The target was an MmcQ/YjbR family DNA-binding protein: MSASGDRLQDTARRAALALPDVSHGYPFTPGLDVYKVAGKVFLIVTDDPDEQIITVKCEPEHARAHVRGYASITPGRYLDKRHWISLGPGPGITERLITDAVEDSYDLVAERLPRPAPRVRRARRRRVVPEPPADPRRLRQGQ

The starting antibody Fv, numbered sequentially along each chain, was: VH: EVQLVESGGGLVQPGGSLRLSCAASGFTFSDYWMSWVRQAPGKGLEWVSVITLSGSAYYADSVKGRFTISRHNSKNTLYLQMNSLRAEDTAVYYCARDIFTFGVWGQGTTVTVSS VL: DIVMTQSPSFLSASVGDRVTITCRASQGVDDDFFAWYQQKPGKAPKLLIYAADILESGVPSRFSGSGSGTEFTLTISSLQPEDFATYYCQQAYGFPSLTFGQGTKLEIK

Predicted structure:
């Protein structure tokens, strides 16, 4: 358990709870705090001191870019590896990146609702995957 | 090549015990939650148990208290200790990778609980 | 528990036919937690479709999935000889109540 892992997960929780119509709880296991909009999952916070990650939905091309660009981002731990990524604490994992990842996931899930939902984001489409830092540790690190 | 291979099935009397093993290869075993899924003869599929990366375990109600899932990460091996076996535990037991969607399955090992 | 009920339980069809199998959940299911499997006798299940509508790698494009909430469908657009098998739907939304449908056996007519 680390302070940077705690900050990552707290940031993700705050970002999720700031969004409209969000509920959360532990519907699967005690170790997975699951955030939903209209019954659809958009964020999983792993409550495991040995695995302080978050998991979010991501467009496949953006998912591949994140995994390629950040040592602490891996294909989704729990769901399909193409549309989900897991973020752990590490180089380049800023509060802005975490917040953007959570909000983008929410937007993806909200776009699949049965009727048009009001747009709740104004600038989210500017979250093109940032050019990753030049980090030789882009190889997978143990999580 | 990603592969899961189960072993340890057999014939056992009610009240007996068996330990199943699942050998994993072709992927980083320690990065995945691992599950057991079973199928009784002529019946559908039933999820049995999952183990997390840190070794925490979760069970279907039908086996809770009798079965224990475990893993040995350095040996790339998943285990299922089955105690107090009942006739309704008769099934093919599969190990499967992950918890929500099972893309990788073993071939299965057969457990028969009969007098 | 979320009960998954498949319809029909048995289906007889000819090569070339369009086949549709329905899975109904007793309560709403997030489609990201819904999958379809194919199983041939003596073999492990094989994942066909995950997240309700996404084909698993290597699965032929004649397979497709659709649906959300309480009703999901698997469609085979032009049945091939190798498609005669048993098909299962599965949900993981209600974990630890992870459940499969009872199965649909697809037979040669």
């Amino acid at each position: 358990m680390s302070a940077s892992g705690d900050r990552l997960q707290d940031t993700a929780r705050r970002a999720a709870l700031a969004l409209p119509d969000v509920s959360h709880g532990y519907p699967f296991t005690p170790g997975l705090d699951v955030y939903k909009v209209a019954g659809k999952v958009f964020l999983i916070v792993t409550d495991d001191p040995d695995e302080q990650i978050i998991t979010v939905k991501c467009e496949p091309e953006h998912a591949r870019a994140h995994v390629r660009g950040y040592a602490s981002i891996t294909p989704g731990r729990y769901l399909d590896k193409r549309h989900w990524i897991s973020l752990g604490p590490g180089p380049g994992i800023t509060e802005r990146l975490i917040t953007d990842a959570v909000e983008d996931s929410y937007d993806l899930v909200a776009e699949r609702l049965p009727r048009p939902a009001p747009r709740v984001r104004r600038a989210r489409r500017r979250r093109v995957v940032p050019e990753p830092p030049a980090d030789p540790r882009r190889l997978r690190q143990g999580q | 090549e990603v592969q899961l291979v189960e072993s340890g099935g057999g014939l056992v009397q009610p009240g007996g015990s068996l330990r199943l093993s699942c050998a994993a290869s072709g992927f980083t075993f320690s990065d995945y939650w691992m599950s057991w899924v079973r199928q009784a003869p002529g019946k559908g599929l039933e999820w049995v148990s999952v183990i997390t990366l840190s070794g925490s375990a979760y069970y279907a109600d039908s086996v809770k208290g009798r079965f224990t899932i475990s893993r040995h990460n350095s040996k790339n091996t998943l285990y299922l200790q089955m105690n107090s076996l009942r006739a309704e535990d008769t099934a093919v037991y599969y190990c499967a990778r992950d918890i929500f969607t099972f893309g990788v399955w073993g071939q299965g090992t057969t457990v028969t609980v009969s007098s | 528990d979320i009960v998954m009920t498949q319809s029909p339980s048995f289906l007889s069809a000819s090569v070339g036919d369009r086949v549709t199998i329905t899975c109904r959940a007793s309560q709403g299911v997030d489609d990201d937690f819904f999958a379809w499997y194919q199983q041939k006798p003596g073999k492990a299940p094989k994942l066909l479709i995950y997240a309700a509508d996404i084909l698993e790698s290597g699965v032929p494009s004649r397979f497709s999935g659709s649906g959300s909430g309480t009703e999901f469908t698997l469609t085979i657009s032009s049945l091939q000889p190798e498609d005669f098998a048993t098909y299962y739907c599965q949900q993981a939304y209600g974990f630890p109540s992870l459940t499969f449908g009872q199965g649909t056996k697809l037979e040669i007519k």

All structures and binding outcomes here were computed, not measured.

## Candidate 1: heavy-chain 52

This candidate had asparagine in place of heavy-chain Thr52, a CDR-H2 residue that only grazed target Asp48. It was predicted to come out far ahead of the starting design and became the running best. Asn52 hydrogen-bonded to Asp48, probably because its amide reached farther than threonine's hydroxyl, although heavy-chain Leu53 lost contact with target Arg77.

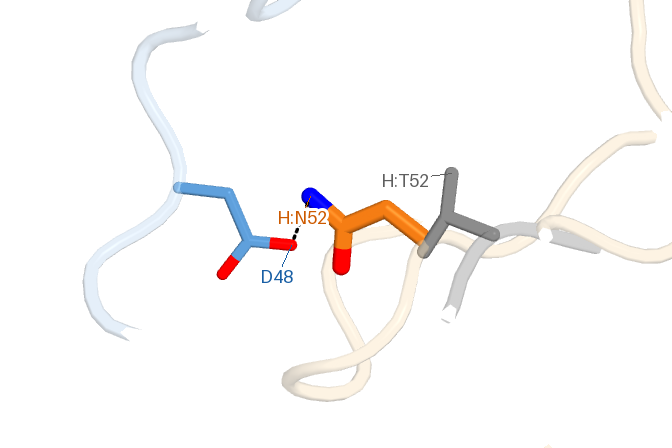
Asparagine (orange) in place of heavy-chain Thr52 (gray), with target Asp48 (blue). These views use one predicted model apiece and draw its polar contacts as dashes; the discussion ignores those that don't recur across predictions.

## Candidate 2: heavy-chain 54

Lysine went in place of heavy-chain Ser54 (CDR-H2), which hydrogen-bonded to target Asp48 and touched Pro49 and Asp50. Predicted binding stayed about where it was, and serine was retained. Lysine formed salt bridges with both aspartates, but exposed ion pairs may merely have offset the lost hydrogen bonds.

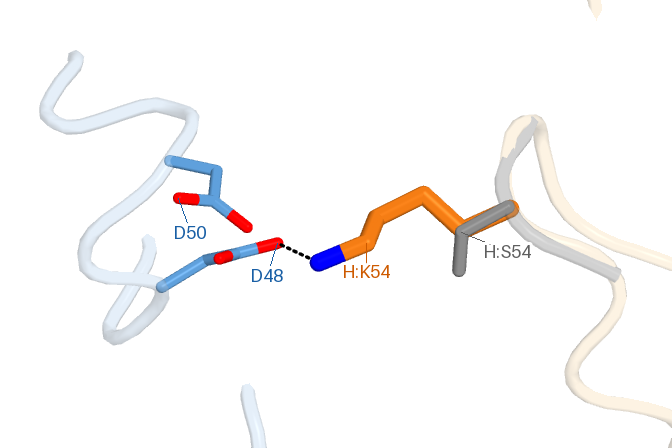
Lysine in place of heavy-chain Ser54, with target Asp48 and Asp50, the old binder overlaid on the new pose.

## Candidate 3: light-chain 33 and 54

The light chain received leucine in place of Phe33 (CDR-L1), which rested against target Val41 and Leu79, and lysine in place of Ile54 (CDR-L2), which touched target Asp80. The modelled grip was looser than the running best's. Lysine reached target Asp80 and His83, but leucine lost Val41, suggesting that it underfilled this hydrophobic patch.

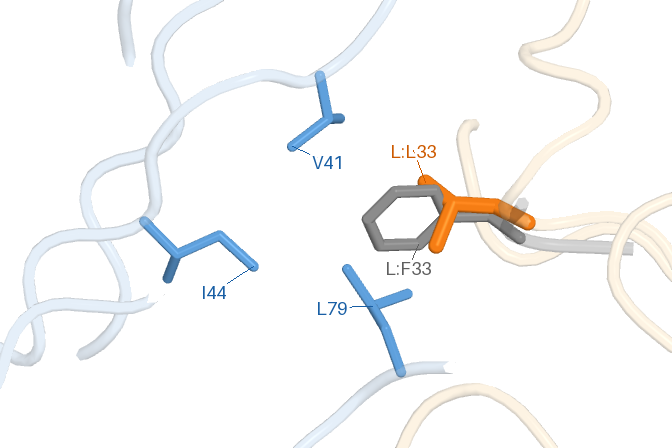
Leucine in place of light-chain Phe33, with target Val41, Ile44 and Leu79.

## Candidate 4: light-chain 30 and 32

CDR-L1 took asparagine in place of light-chain Asp30 and glutamine in place of Asp32. Asp30 had contacted target Lys40 and the Val41 backbone; Asp32 had salt-bridged target Lys57 and touched Trp84. The pair yielded a binder expected to grip far less firmly than the running best. The pose shifted, and the amides hydrogen-bonded to the target backbone at Gly39 and Val41. Removing two negative charges beside lysines was the likely cost.

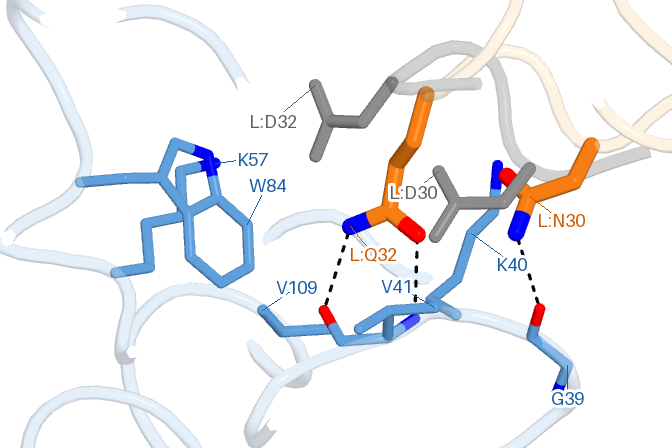
Asparagine and glutamine in place of light-chain Asp30 and Asp32, with target Gly39, Lys40, Val41, Lys57 and Trp84.

## Candidate 5: position 32 of both chains

Phenylalanine went in place of heavy-chain Tyr32 (CDR-H1), which brushed target Arg77, and glycine in place of light-chain Asp32, the partner of target Lys57. Computed affinity declined sharply relative to the running best. No reliable pose emerged, so loss of the salt bridge was only a plausible explanation.

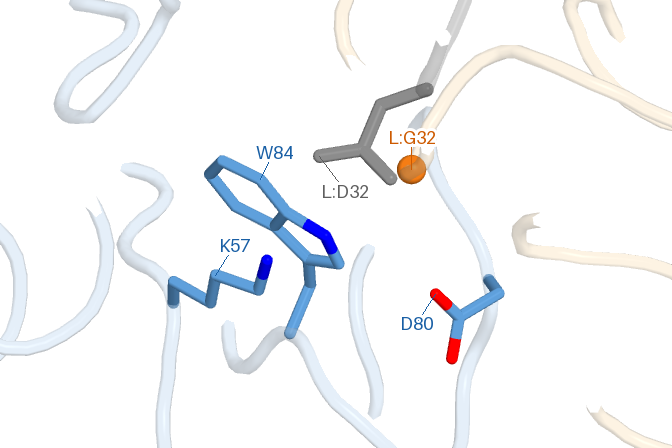
Glycine in place of light-chain Asp32, with target Lys57, Asp80 and Trp84.

## Candidate 6: heavy-chain 32, light-chain 93

Tryptophan went in place of both heavy-chain Tyr32, near target Arg77, and light-chain Tyr93 (CDR-L3), which hydrogen-bonded to target Lys36 and the Gly39 backbone. The predicted direction for binding was downward. Heavy-chain Trp32 met target Lys81, and light-chain Trp93 lay against target Phe28, Lys36 and Val41. The added packing apparently failed to repay the lost hydrogen bonds.

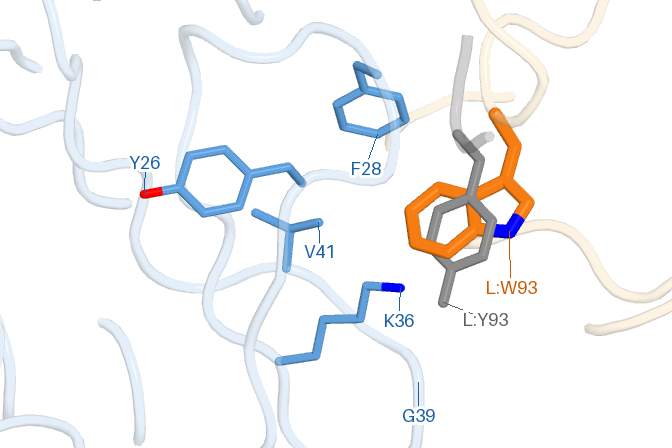
Tryptophan in place of light-chain Tyr93, with target Phe28, Lys36, Gly39 and Val41.

## Candidate 7: heavy-chain 58, light-chain 32

Valine in place of heavy-chain Tyr58 (CDR-H2), which leaned on target Pro30, accompanied tyrosine in place of light-chain Asp32, beside target Lys57 and Trp84. Predictions put this candidate far behind the running best, without a dependable pose. Once again, removing the charge facing Lys57 was a likely contributor.

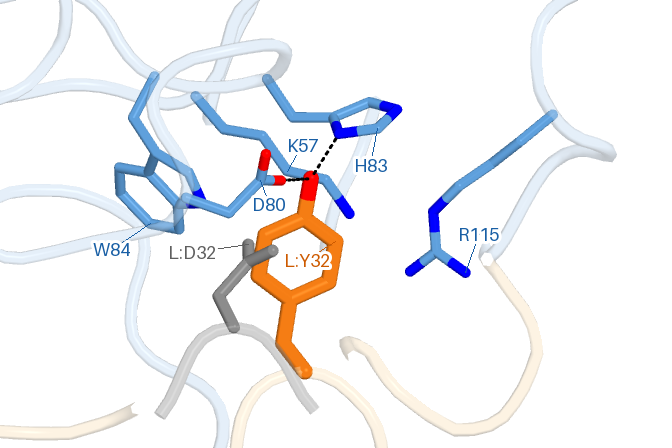
Tyrosine in place of light-chain Asp32, with target Lys57, Asp80, His83 and Trp84.

## Candidate 8: heavy-chain 58, light-chain 33

Phenylalanine in place of heavy-chain Tyr58 removed a hydroxyl near target Pro30, while tyrosine in place of light-chain Phe33 added one near target Val41 and Leu79. Predicted binding got much worse. The complex could not be modelled confidently, but burying a hydroxyl among hydrophobic residues may have been costly.

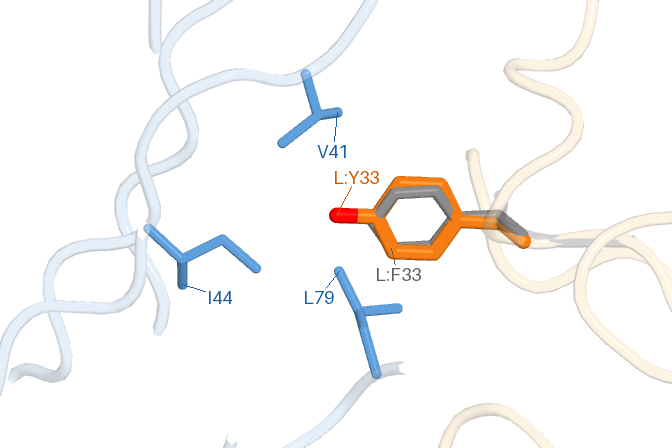
Tyrosine in place of light-chain Phe33, overlaid on the earlier pose, with target Val41, Ile44 and Leu79.

## Candidate 9: heavy-chain 33

Phenylalanine went in place of heavy-chain Trp33 (CDR-H1), which contacted target Leu32 and Tyr78 and hydrogen-bonded to Glu51. With this swap, the binder was expected to grip more loosely than the running best. Both packing contacts survived, but the hydrogen bond vanished, suggesting that the indole's NH or larger surface mattered.

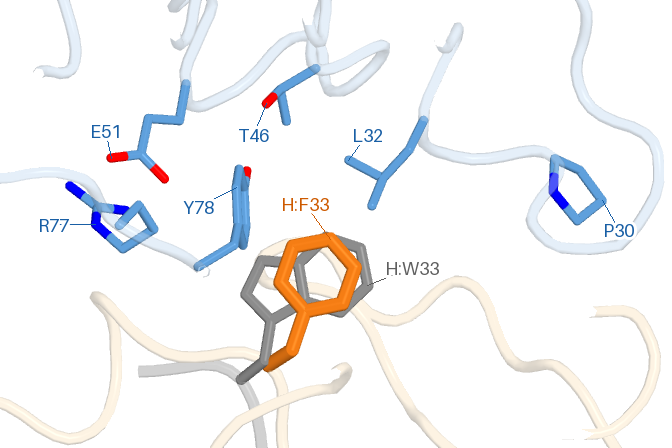
Phenylalanine in place of heavy-chain Trp33, with target Leu32, Glu51 and Tyr78.

## Candidate 10: light-chain 50 and 98

The light chain received leucine in place of Tyr50, a framework residue against target Asp80, and isoleucine in place of Leu98 (CDR-L3), which had no consistent target contact. This yielded a firmer predicted grip, and both swaps entered the running best. Leu50 still touched Asp80, Ile98 remained uninvolved, and light-chain Leu55 gained a backbone hydrogen bond to target Arg82. Less bulk at position 50 perhaps let CDR-L2 approach.

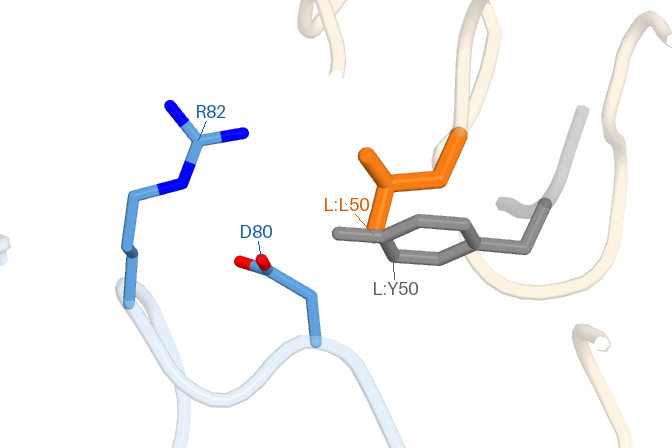
Leucine in place of light-chain Tyr50, with target Asp80 and Arg82.

## Candidate 11: heavy-chain 33 and 54

The heavy chain took methionine in place of Trp33, then touching target Thr29, Leu32 and Tyr78, and aspartate in place of Ser54, then skimming target Asp48. Computed affinity declined relative to the running best. Methionine kept only Tyr78, and Asp54 found no lasting partner. Reduced packing probably hurt, as might an acid near Asp48.

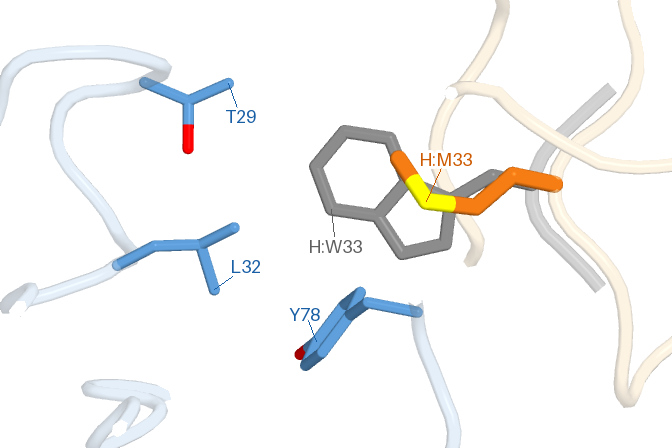
Methionine in place of heavy-chain Trp33, with target Thr29, Leu32 and Tyr78.

## Candidate 12: heavy-chain 53

Aspartate went in place of heavy-chain Leu53 (CDR-H2), which lightly touched target Glu51 and Arg77. Predicted binding moved downward. Aspartate salt-bridged Arg77 but sat close to Glu51, where repulsion may have outweighed the gain. Light-chain Asp31 also lost its bridge to target Arg112.

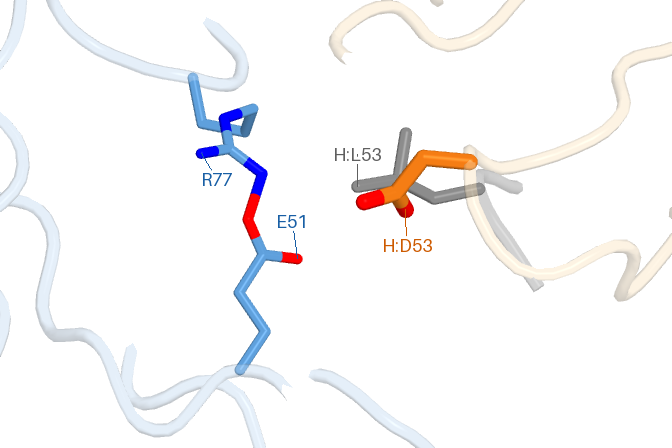
Aspartate in place of heavy-chain Leu53, with target Glu51 and Arg77.

## Candidate 13: light-chain 30 and 50

The light chain carried valine in place of Asp30, which touched target Lys40 and hydrogen-bonded to the Val41 backbone, and tryptophan in place of Leu50, against target Asp80. It was predicted to fall far behind the running best and gave no trustworthy pose. Valine's inability to make that hydrogen bond, tryptophan's bulk, or both could have been responsible.

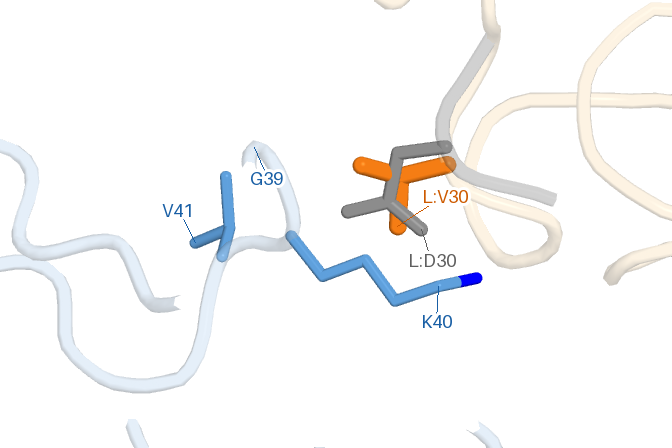
Valine in place of light-chain Asp30, overlaid on the earlier pose, with target Gly39, Lys40 and Val41.

## Candidate 14: light-chain 50 and 55

Asparagine went in place of light-chain Leu50, beside target Asp80, and glutamine in place of light-chain Leu55 (CDR-L2), which made a backbone hydrogen bond to target Arg82. Predicted binding got better, and both swaps were kept. Gln55 preserved that bond, Asn50 only grazed Asp80, and light-chain Ile54 settled against it. Polar side chains may have suited this charged surface, but the contacts gave no clear explanation: light-chain Glu56 neared the like-charged Asp80, and light-chain Asp31 lost target Arg112.

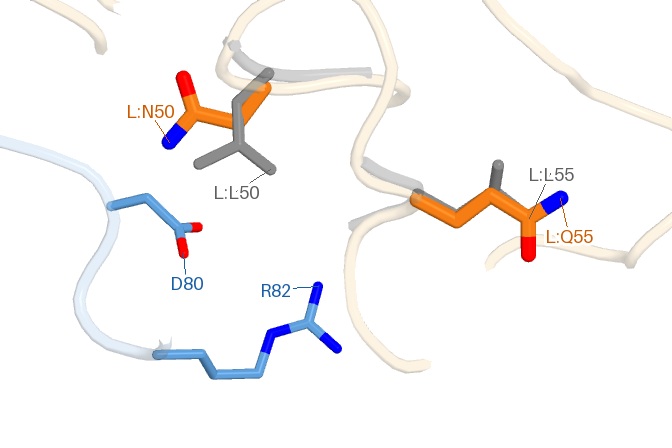
Asparagine and glutamine in place of light-chain Leu50 and Leu55, with target Asp80 and Arg82.

## Candidate 15: light-chain 33

Lysine went in place of light-chain Phe33, which nestled among target Phe28, Val41 and Leu79. The modelled grip was far looser than the running best's, with no credible pose. The hydrophobic patch probably could not accommodate a buried charge.

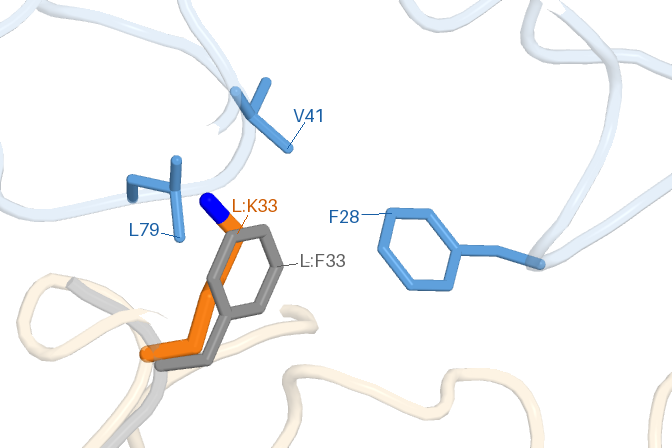
Lysine in place of light-chain Phe33, overlaid on the earlier pose, with target Phe28, Val41 and Leu79.

## What the predictions favored

Candidate 14 was best overall, with a confidently modelled interface and predicted binding far better than at the start. It carried heavy-chain Asn52 and light-chain Asn50, Gln55 and Ile98: VH: EVQLVESGGGLVQPGGSLRLSCAASGFTFSDYWMSWVRQAPGKGLEWVSVINLSGSAYYADSVKGRFTISRHNSKNTLYLQMNSLRAEDTAVYYCARDIFTFGVWGQGTTVTVSS VL: DIVMTQSPSFLSASVGDRVTITCRASQGVDDDFFAWYQQKPGKAPKLLINAADIQESGVPSRFSGSGSGTEFTLTISSLQPEDFATYYCQQAYGFPSITFGQGTKLEIK

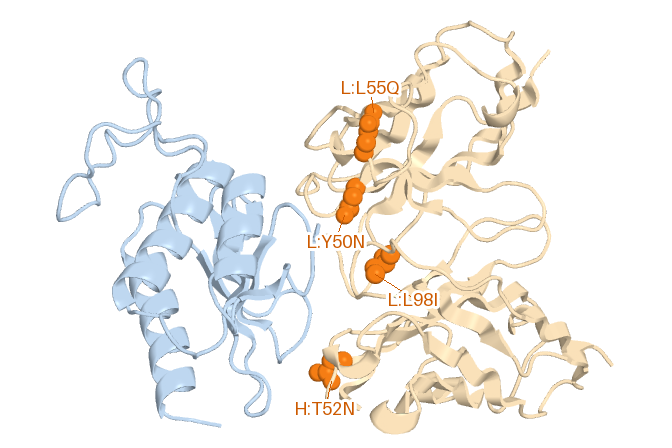
The final complex, with the target pale blue, the binder pale orange and the changed side chains as orange spheres.

In the heavy chain, the predictions favored tryptophan at 33, which shared target Tyr78 with the untested Ile99 and Phe100. They also favored asparagine at 52, the only single swap to bring a gain, although Ser54 supplied the hydrogen bond to target Asp48 in the final model.

In the light chain, they favored aspartates at 30 and 32 facing target Lys40 and Lys57, phenylalanine at 33 on the hydrophobic patch, and a hydrogen-bonding tyrosine at 93. Smaller, nonaromatic residues fared better at 50, as did glutamine at 55. Apart from position 33, these preferences rested entirely on paired swaps.

The predictions argued against neutralizing those CDR-L1 acids, shrinking position 33 in either chain, putting polar groups against target Val41 and Leu79, and placing an acid beside target Glu51.